An arginine stands out from a long target helix, offering a binder both a positive charge and a greasy stem, with leucines and glutamates on the turns around it. The target is a type I restriction modification DNA specificity domain-containing protein from Alphaproteobacteria.

Target sequence: MPYRLADVCNVLSGFTARERLEEDAGGVLTIQMRDVTDSATVNPALLMKSTFGGAMERYLAGAGDVVFRSRGERNAAAYLDDRFVEPAVAVLPILILRPKAGVVPEYLAWAINRPEAQRHFDSDARGATIRMIPKASIESLVLEIPDVATQKKVAKIDALSRREAELTMELMEMRRQLIAYCLQSQIKNVPDNGKAGRK

Starting minibinder: MSKFFFFFGDNIAKEILMKLGIYEGKIQMEVNGDSADFKISLRNISGKEFSETITVSLDDDDEDDLDEQIREFFRKIEKSQ

Modelled complex:
């Protein structure tokens, strides 16, 4: 059954930072554009902490939320898992997508990252210099929301597929490093007319 | 980037594969109903091949440690040499 995104989650704006954020170890975890990548997750151990004035509480995201990057060429969604033992402030242009009952956050992130959803955002993108996805475009995205068991299965397959790709890249990089090592060894061991340095 | 070490959790997988002379590797996932199979194929510089299939449940809410099972496969190969 198709649903509009606004009907299945609350779409909340991030905090408007008027000044450059400064790291403060006693502050609050902070999610910025650079923290929302194609990995579909946010690692709280990598987030900076900062101090915020004013009413920051309405901009807090935590486990079970999805964050969306509304600016730039990559409009990725990432979910916050139970590694978030404390909440984080989402800073514009990050939006908070808070799923309602019956919507699995991991599934929601997957659905938003699909090519069909990304084409929807592309058709609504604004800005000649810096590409922006309007909040209304996000809210009007049409999604299929199957039962929770199906949502969880889809999300797990996507996560495993992402892990497969990561491991493949790691094996390829190892191969490149080993080949470089072998080539170095072959150069050192090439015999000549007794004039070559050994080793 | 040193992303390889982060994804395996430490240097141990890289050290084992380098020690064994593994220069070619492939991993491929296949979804089979309620499970996913990860087929891992490695080949060392002498042309010897090693393979393993690791199965992960798709119905389990608990996270299976795919990386730990892969690491154990590498340790088994190392011990067999």
């Amino acid at each position: 059954m198709p649903y509009r995104l606004a009907d299945v989650c609350n779409v909340l704006s991030g905090f408007t930072a008027r000044e450059r954020l400064e790291e403060d170890a006693g502050g609050v975890l902070t999610i910025q554009m650079r923290d929302v990548t194609d990995s579909a997750t946010v690692n709280p151990a990598l987030l900076m902490k900062s101090t915020f004035g004013g009413a920051m509480e309405r901009y807090l995201a935590g486990a079970g939320d999805v964050v969306f990057r509304s600016r730039g060429e990559r409009n990725a969604a990432a979910y916050l898992d139970d590694r978030f033992v404390e909440p984080a402030v989402a800073v514009l242009p990050i939006l908070i997508l808070r799923p309602k009952a019956g919507v699995v956050p991991e599934y929601l992130a997957w659905a938003i990252n699909r090519p069909e959803a990304q084409r929807h955002f592309d058709s609504d993108a604004r800005g000649a210099t810096i590409r922006m996805i309007p909040k209304a475009s996000i809210e009007s995205l049409v999604l299929e929301i199957p039962d929770v068991a199906t949502q969880k299965k889809v999300a797990k397959i996507d996560a495993l597929s992402r892990r497969e790709a990561e491991l493949t890249m790691e094996l390829m990089e190892m191969r490149r490093q080993l080949i470089a090592y072998c080539l170095q060894s072959q150069i050192k061991n090439v015999p000549d007319n007794g004039k070559a340095g050994r080793k | 980037m040193s992303k390889f070490f982060f994804f395996f959790g430490d240097n141990i997988a890289k050290e084992i594969l380098m020690k064994l002379g593994i220069y070619e590797g492939k991993i491929q996932m296949e979804v089979n109903g309620d499970s996913a199979d990860f087929k891992i194929s490695l080949r060392n510089i002498s042309g010897k091949e090693f393979s393993e299939t690791i199965t992960v449940s798709l119905d389990d809410d608990d996270e299976d440690d795919l990386d730990e099972q892969i690491r154990e496969f590498f340790r088994k190969i190392e011990k067999s040499q």

The binder had 81 residues, so higher numbers always belong to the target. It began with a loop, a helix and strands lying along the target from Lys152 to Leu178, and with its Asp67 paired to that arginine, Arg163. All structures and outcomes here were computed, and no affinity was measured. Each step was compared with the working design, the best up to then.

The first step made Phe4Leu and Phe7Asn in the binder's opening loop, and was predicted to be tolerated. Phe4 had only grazed the target. Phe7 had rested on Arg163 and Glu170, while Asn7 found no lasting partner, so those contacts appeared dispensable. The starting design was retained.

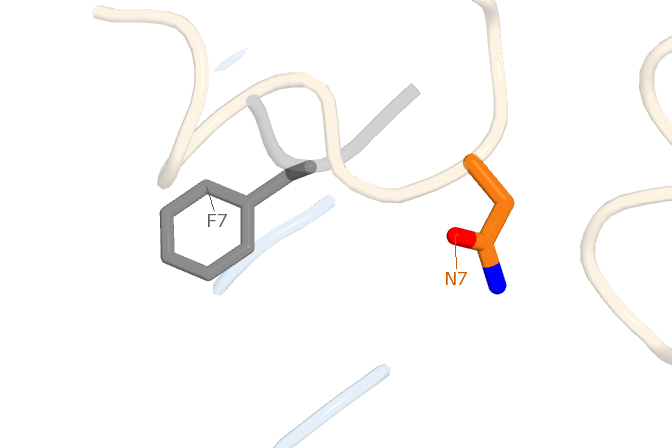
Phe7Asn, with no target residue near enough to draw; in close-ups, old side chains are gray, new ones orange and target residues blue. These views use one predicted model apiece and draw its polar contacts as dashes; the discussion ignores those that don't recur across predictions.

Phe4His and Phe7Ile were predicted to improve binding. His4 made no steady contact, but Ile7 traded the charged partners of Phe7 for Leu167, plausibly a better match for a hydrocarbon side chain. Binder Phe6 also settled on Glu170, and Asp60 formed a salt bridge with Lys156. Both substitutions entered the working design.

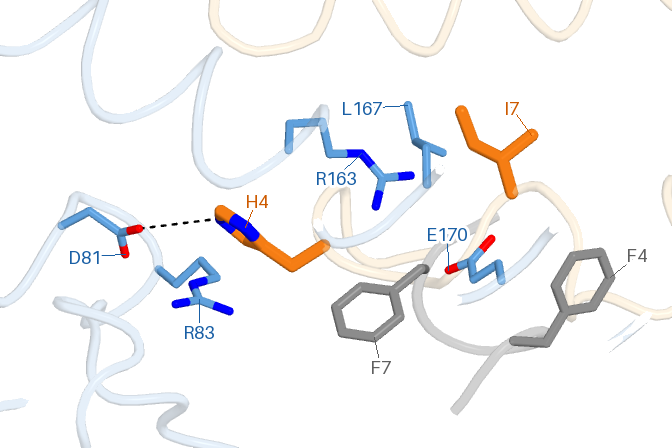
Phe7Ile and Phe4His, with target Asp81, Arg83, Arg163, Leu167 and Glu170.

With Phe8Leu, Lys26Tyr and Ile27Thr, predicted affinity fell sharply, and the complex could not be modelled with confidence. Loop residue Phe8 and first-strand residue Ile27 had both covered Leu167 and Leu171, which Lys26 hardly reached. Disturbing that shared hydrophobic patch may have been responsible, though the uncertain pose could not confirm it.

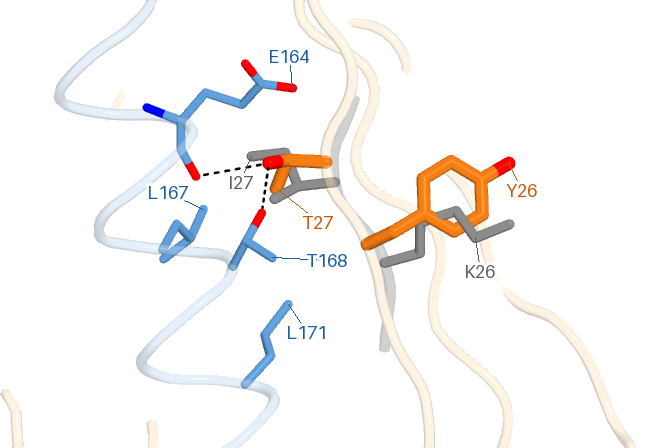
Ile27Thr and Lys26Tyr beside target Glu164, Leu167, Thr168 and Leu171.

Next came Phe5Thr and Leu17Phe, which were expected to help. In the loop, Thr5 made a backbone hydrogen bond to Arg163, which Phe5 had merely brushed. In the first helix, Leu17 had lain against Met174, and the larger ring reached Leu171 too. Either gain could have mattered, and both substitutions were kept.

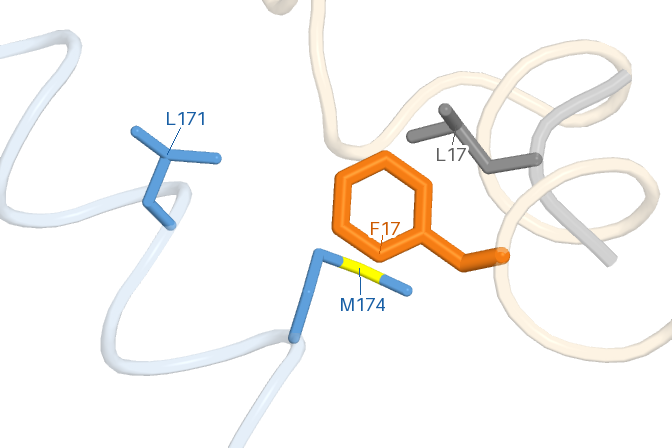
Leu17Phe with target Leu171 and Met174.

Met1Ser and Glu63Lys left predicted binding essentially unchanged. Position 1 stayed clear of the target. Loop residue Glu63 had sat near the like charges of target Asp81 and Glu106, but the lysine only skimmed target Asp81 and Asp82. Neither substitution was adopted.

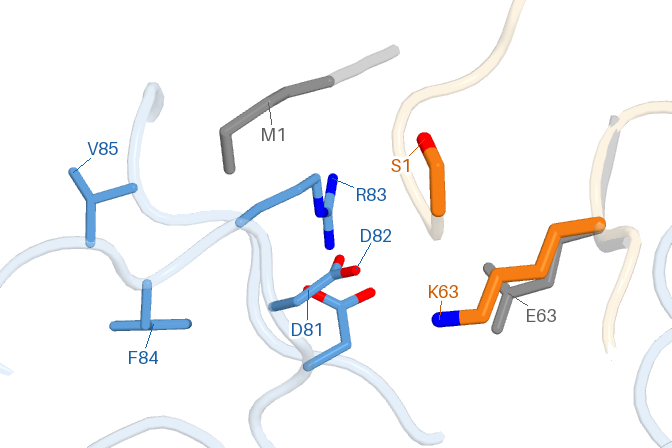
Glu63Lys and Met1Ser near target Asp81, Asp82, Arg83, Phe84 and Val85.

Leu58Gln with Asp67Glu was predicted to be severely damaging. Glu67, in the second helix, preserved the salt bridge to Arg163. In the loop, however, Gln58 left Lys153 and Ile157 for Lys156, and binder Ser57 lost its backbone bond to Lys156. A polar amide was probably a poor replacement for leucine beside Ile157.

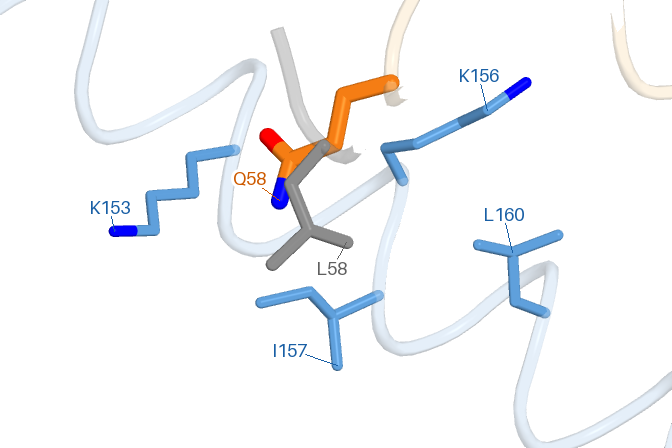
Leu58Gln among target Lys153, Lys156, Ile157 and Leu160.

A design carrying Met1Ser, Phe6Pro and Met18Pro was predicted to bind far worse. The serine had been tolerated earlier, which pointed toward the prolines. Pro6 gave up Glu170, and Pro18 gave up Leu178 and Tyr181. Proline lacks a backbone NH and may also have distorted the binder's first helix.

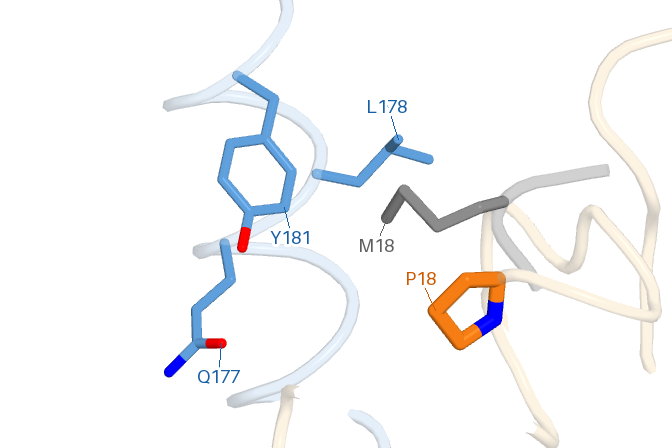
Met18Pro facing target Gln177, Leu178 and Tyr181.

Phe8Val and Gly33Asp were expected to hurt badly. Val8 still touched Glu170 but lost the backbone bond to it, along with Leu167 and Leu171, perhaps because valine was too short. In another loop, Asp33 made a backbone bond to Lys153, which glycine had scarcely touched. The pair was discarded.

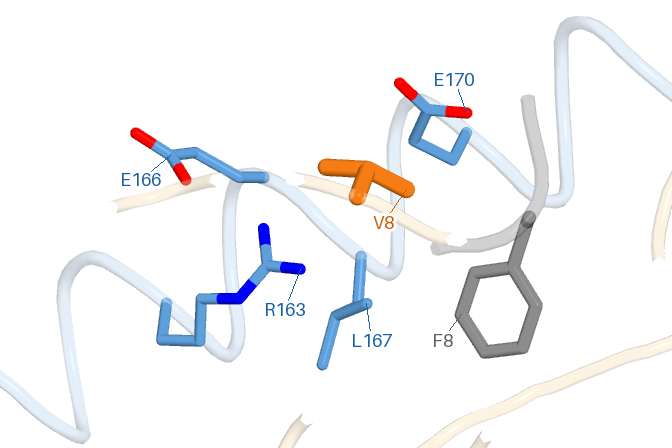
Phe8Val with target Arg163, Glu166, Leu167 and Glu170.

Predicted affinity rose with the loop substitutions Phe6Asn, Gly9Thr and Asp59Leu. Gly9 had only skirted the target, whereas Thr9 hydrogen-bonded to Glu170, through backbone and side chain, and nestled against Glu173 and Met174. Threonine's hydroxyl and methyl seemed suited to this mixed surface. Asn6 stayed on Glu170, and Leu59 just reached Lys153. The contacts suggested Thr9 mattered most, but all three were carried forward together.

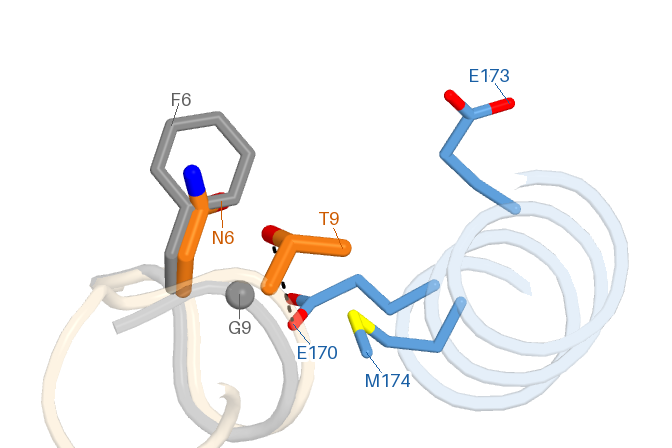
Gly9Thr and Phe6Asn with target Glu170, Glu173 and Met174.

Phe8Ile and Ile70Thr were predicted to be tolerated. Ile8 preserved the packing and backbone bond of Phe8 and added Met174, so a ring was apparently not required. Ile70, in the second helix, had little contact with Leu167 left to lose. The working design stayed as it was.

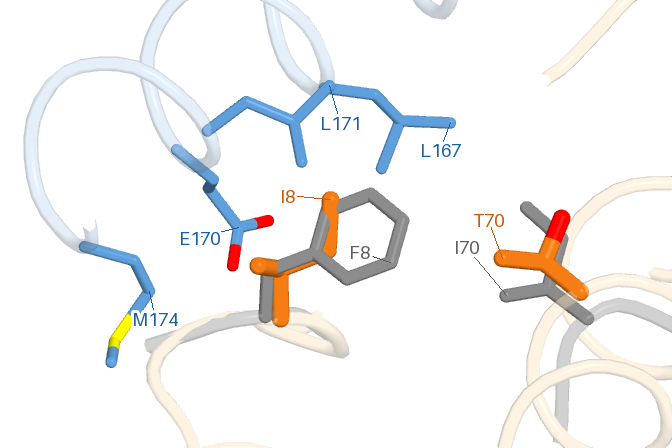
Phe8Ile and Ile70Thr with target Leu167, Glu170, Leu171 and Met174.

Ile27Phe and Asp67Ile were predicted to impair binding greatly. Phe27 still lay on Leu167 and Leu171, but uncharged Ile67 could only lean on Arg163, without a salt bridge. Binder residues 8 and 9 also lost their hydrogen bonds to Glu170. The missing charge, the bulkier ring or both could have been responsible.

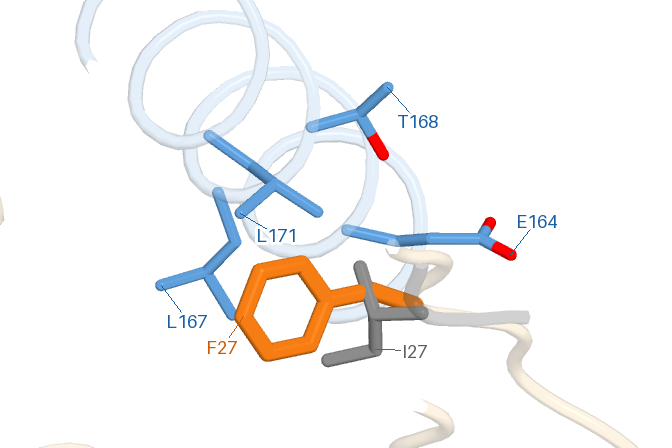
Ile27Phe against target Glu164, Leu167, Thr168 and Leu171.

After Lys26Leu and Asp60Tyr, the binder was predicted to bind worse. Position 26 remained marginal to Leu171. Tyr60 kept the loop's backbone bond to Lys156 but lost the salt bridge, suggesting that the negative charge had been useful.

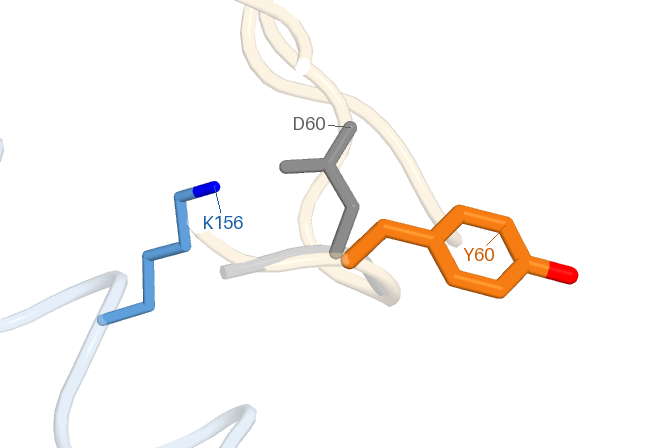
Asp60Tyr beside target Lys156.

Thr9Asn and Gly33Tyr brought a steep fall in predicted affinity. Although polar, Asn9 lost threonine's bonds to Glu170 and only grazed Met174 and Gln177. Tyr33 retained the backbone bond that Gly33 had by then made to Lys153, but binder Asp34 lost its salt bridge to that lysine. Either loop could have contributed.

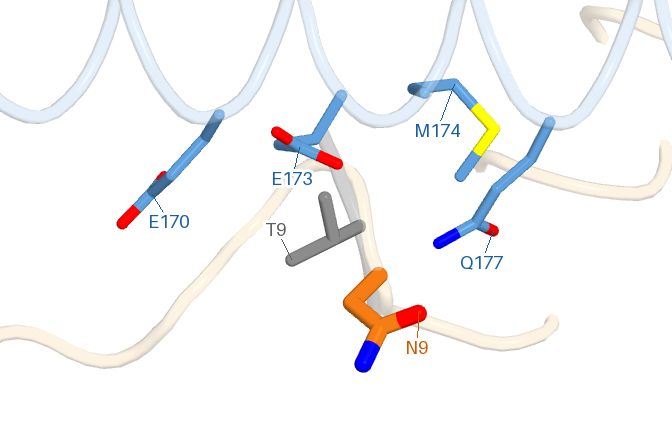
Thr9Asn with target Glu170, Glu173, Met174 and Gln177.

Lys3Met, Phe8Tyr and Asp62Ala were predicted to be very damaging. Position 3 stayed out of contact. Tyr8 lost Leu167, possibly because its hydroxyl suited the leucine patch poorly, and binder residues 7 to 9 lost their bonds to Glu170. Loop residue Ala62 exchanged a backbone bond to Lys156 for packing on Lys156 and Leu160.

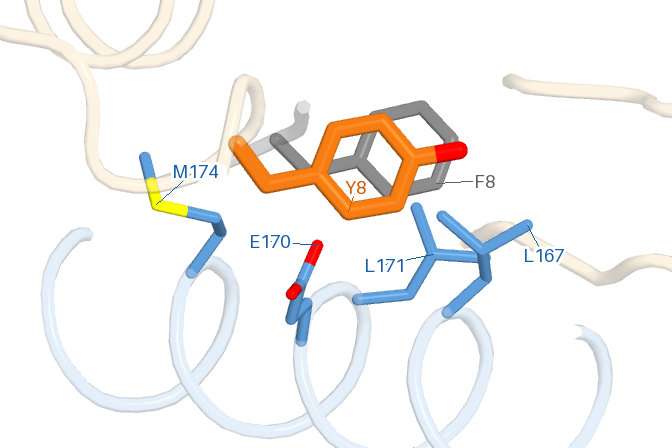
Phe8Tyr with target Leu167, Glu170, Leu171 and Met174.

Met1Gln and Thr9Leu were expected to hurt. Position 1 again found no partner. Leu9 packed against Glu170 and Met174 without hydrogen bonding, and binder Ile7 let go of Leu167 and Glu170. Since asparagine had also lost the bonds at position 9, threonine's shape and hydroxyl probably worked together.

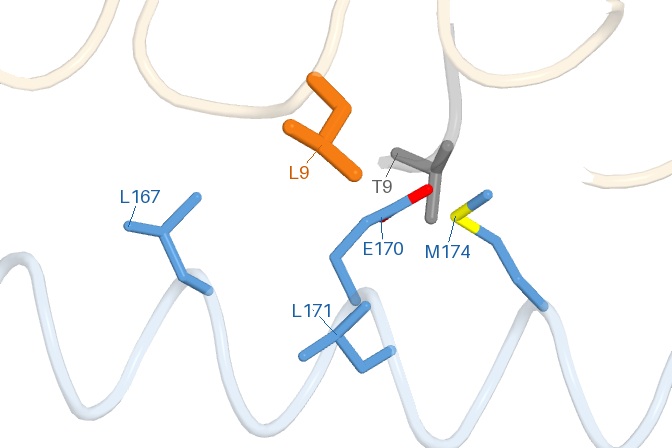
Thr9Leu with target Leu167, Glu170, Leu171 and Met174.

Predicted binding was much weaker with Phe17Val, Ile27Ala and Val56Ile. Val17 no longer reached Leu171, Met174 or Leu178. Ala27 also lost Leu171, despite gaining a backbone bond to Thr168, while Ile56 in the third strand stayed on Leu160. The two smaller side chains likely left the hydrophobic patch poorly covered.

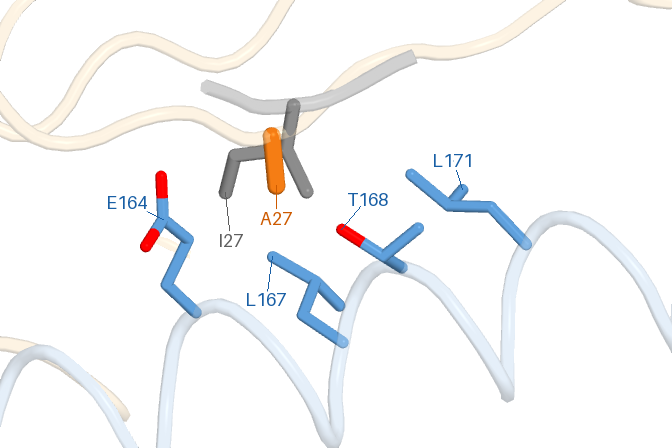
Ile27Ala with target Glu164, Leu167, Thr168 and Leu171.

Asp62Trp and Leu66Trp were predicted to impair binding severely. In the second helix, Trp66 pressed on Leu160 and Arg163, which leucine had only brushed. Yet Trp62 lost the backbone bond to Lys156, and binder Thr9 lost its bonds to Glu170. The added bulk may have shifted the binder along the interface.

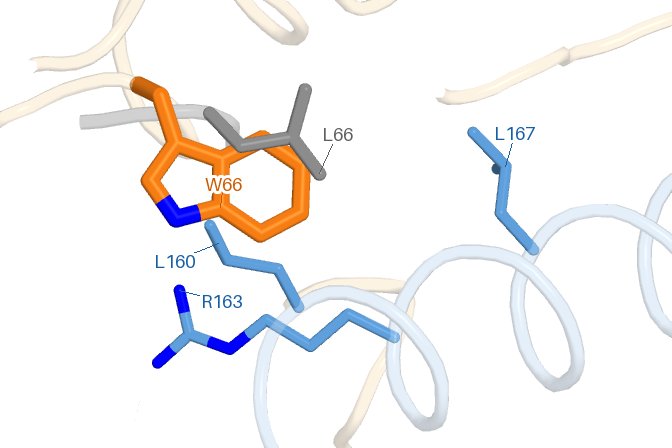
Leu66Trp against target Leu160, Arg163 and Leu167.

The best design overall carried Phe4His, Phe5Thr, Phe6Asn, Phe7Ile, Gly9Thr, Leu17Phe and Asp59Leu. It had a confidently modelled interface and was predicted to bind far better than the start.

Final sequence: MSKHTNIFTDNIAKEIFMKLGIYEGKIQMEVNGDSADFKISLRNISGKEFSETITVSLLDDDEDDLDEQIREFFRKIEKSQ

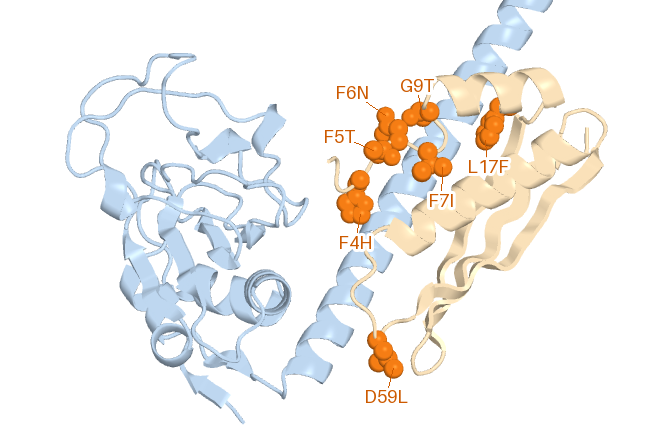
The whole final complex, with the target pale blue, the binder pale orange and the side chains changed from the start as orange spheres.

Although substitutions always came in groups, the predictions favored a consistent pattern. The target's Leu167, Leu171, Met174 and Leu178 wanted well-fitted hydrophobic cover from binder Ile7, Phe or Ile at 8, Phe17, Met18 and Ile27. Further along, binder Met29, Val31, Phe38, Val56 and Leu58 covered Ile157 and Leu160. Target Glu170 was best served by the backbone of binder residues 7 to 9, with threonine at 9. The basic residues Lys153, Lys156 and Arg163 paired with aspartates at binder positions 34, 60 and 67.

The predictions disfavored designs that removed those charges, shrank the side chains at 17 and 27, put a polar residue at 58, introduced prolines at 6 and 18, or added bulk at 33, 62 and 66. Above all, they favored keeping the leucine patch covered while the binder's opening loop stayed hydrogen-bonded to Glu170.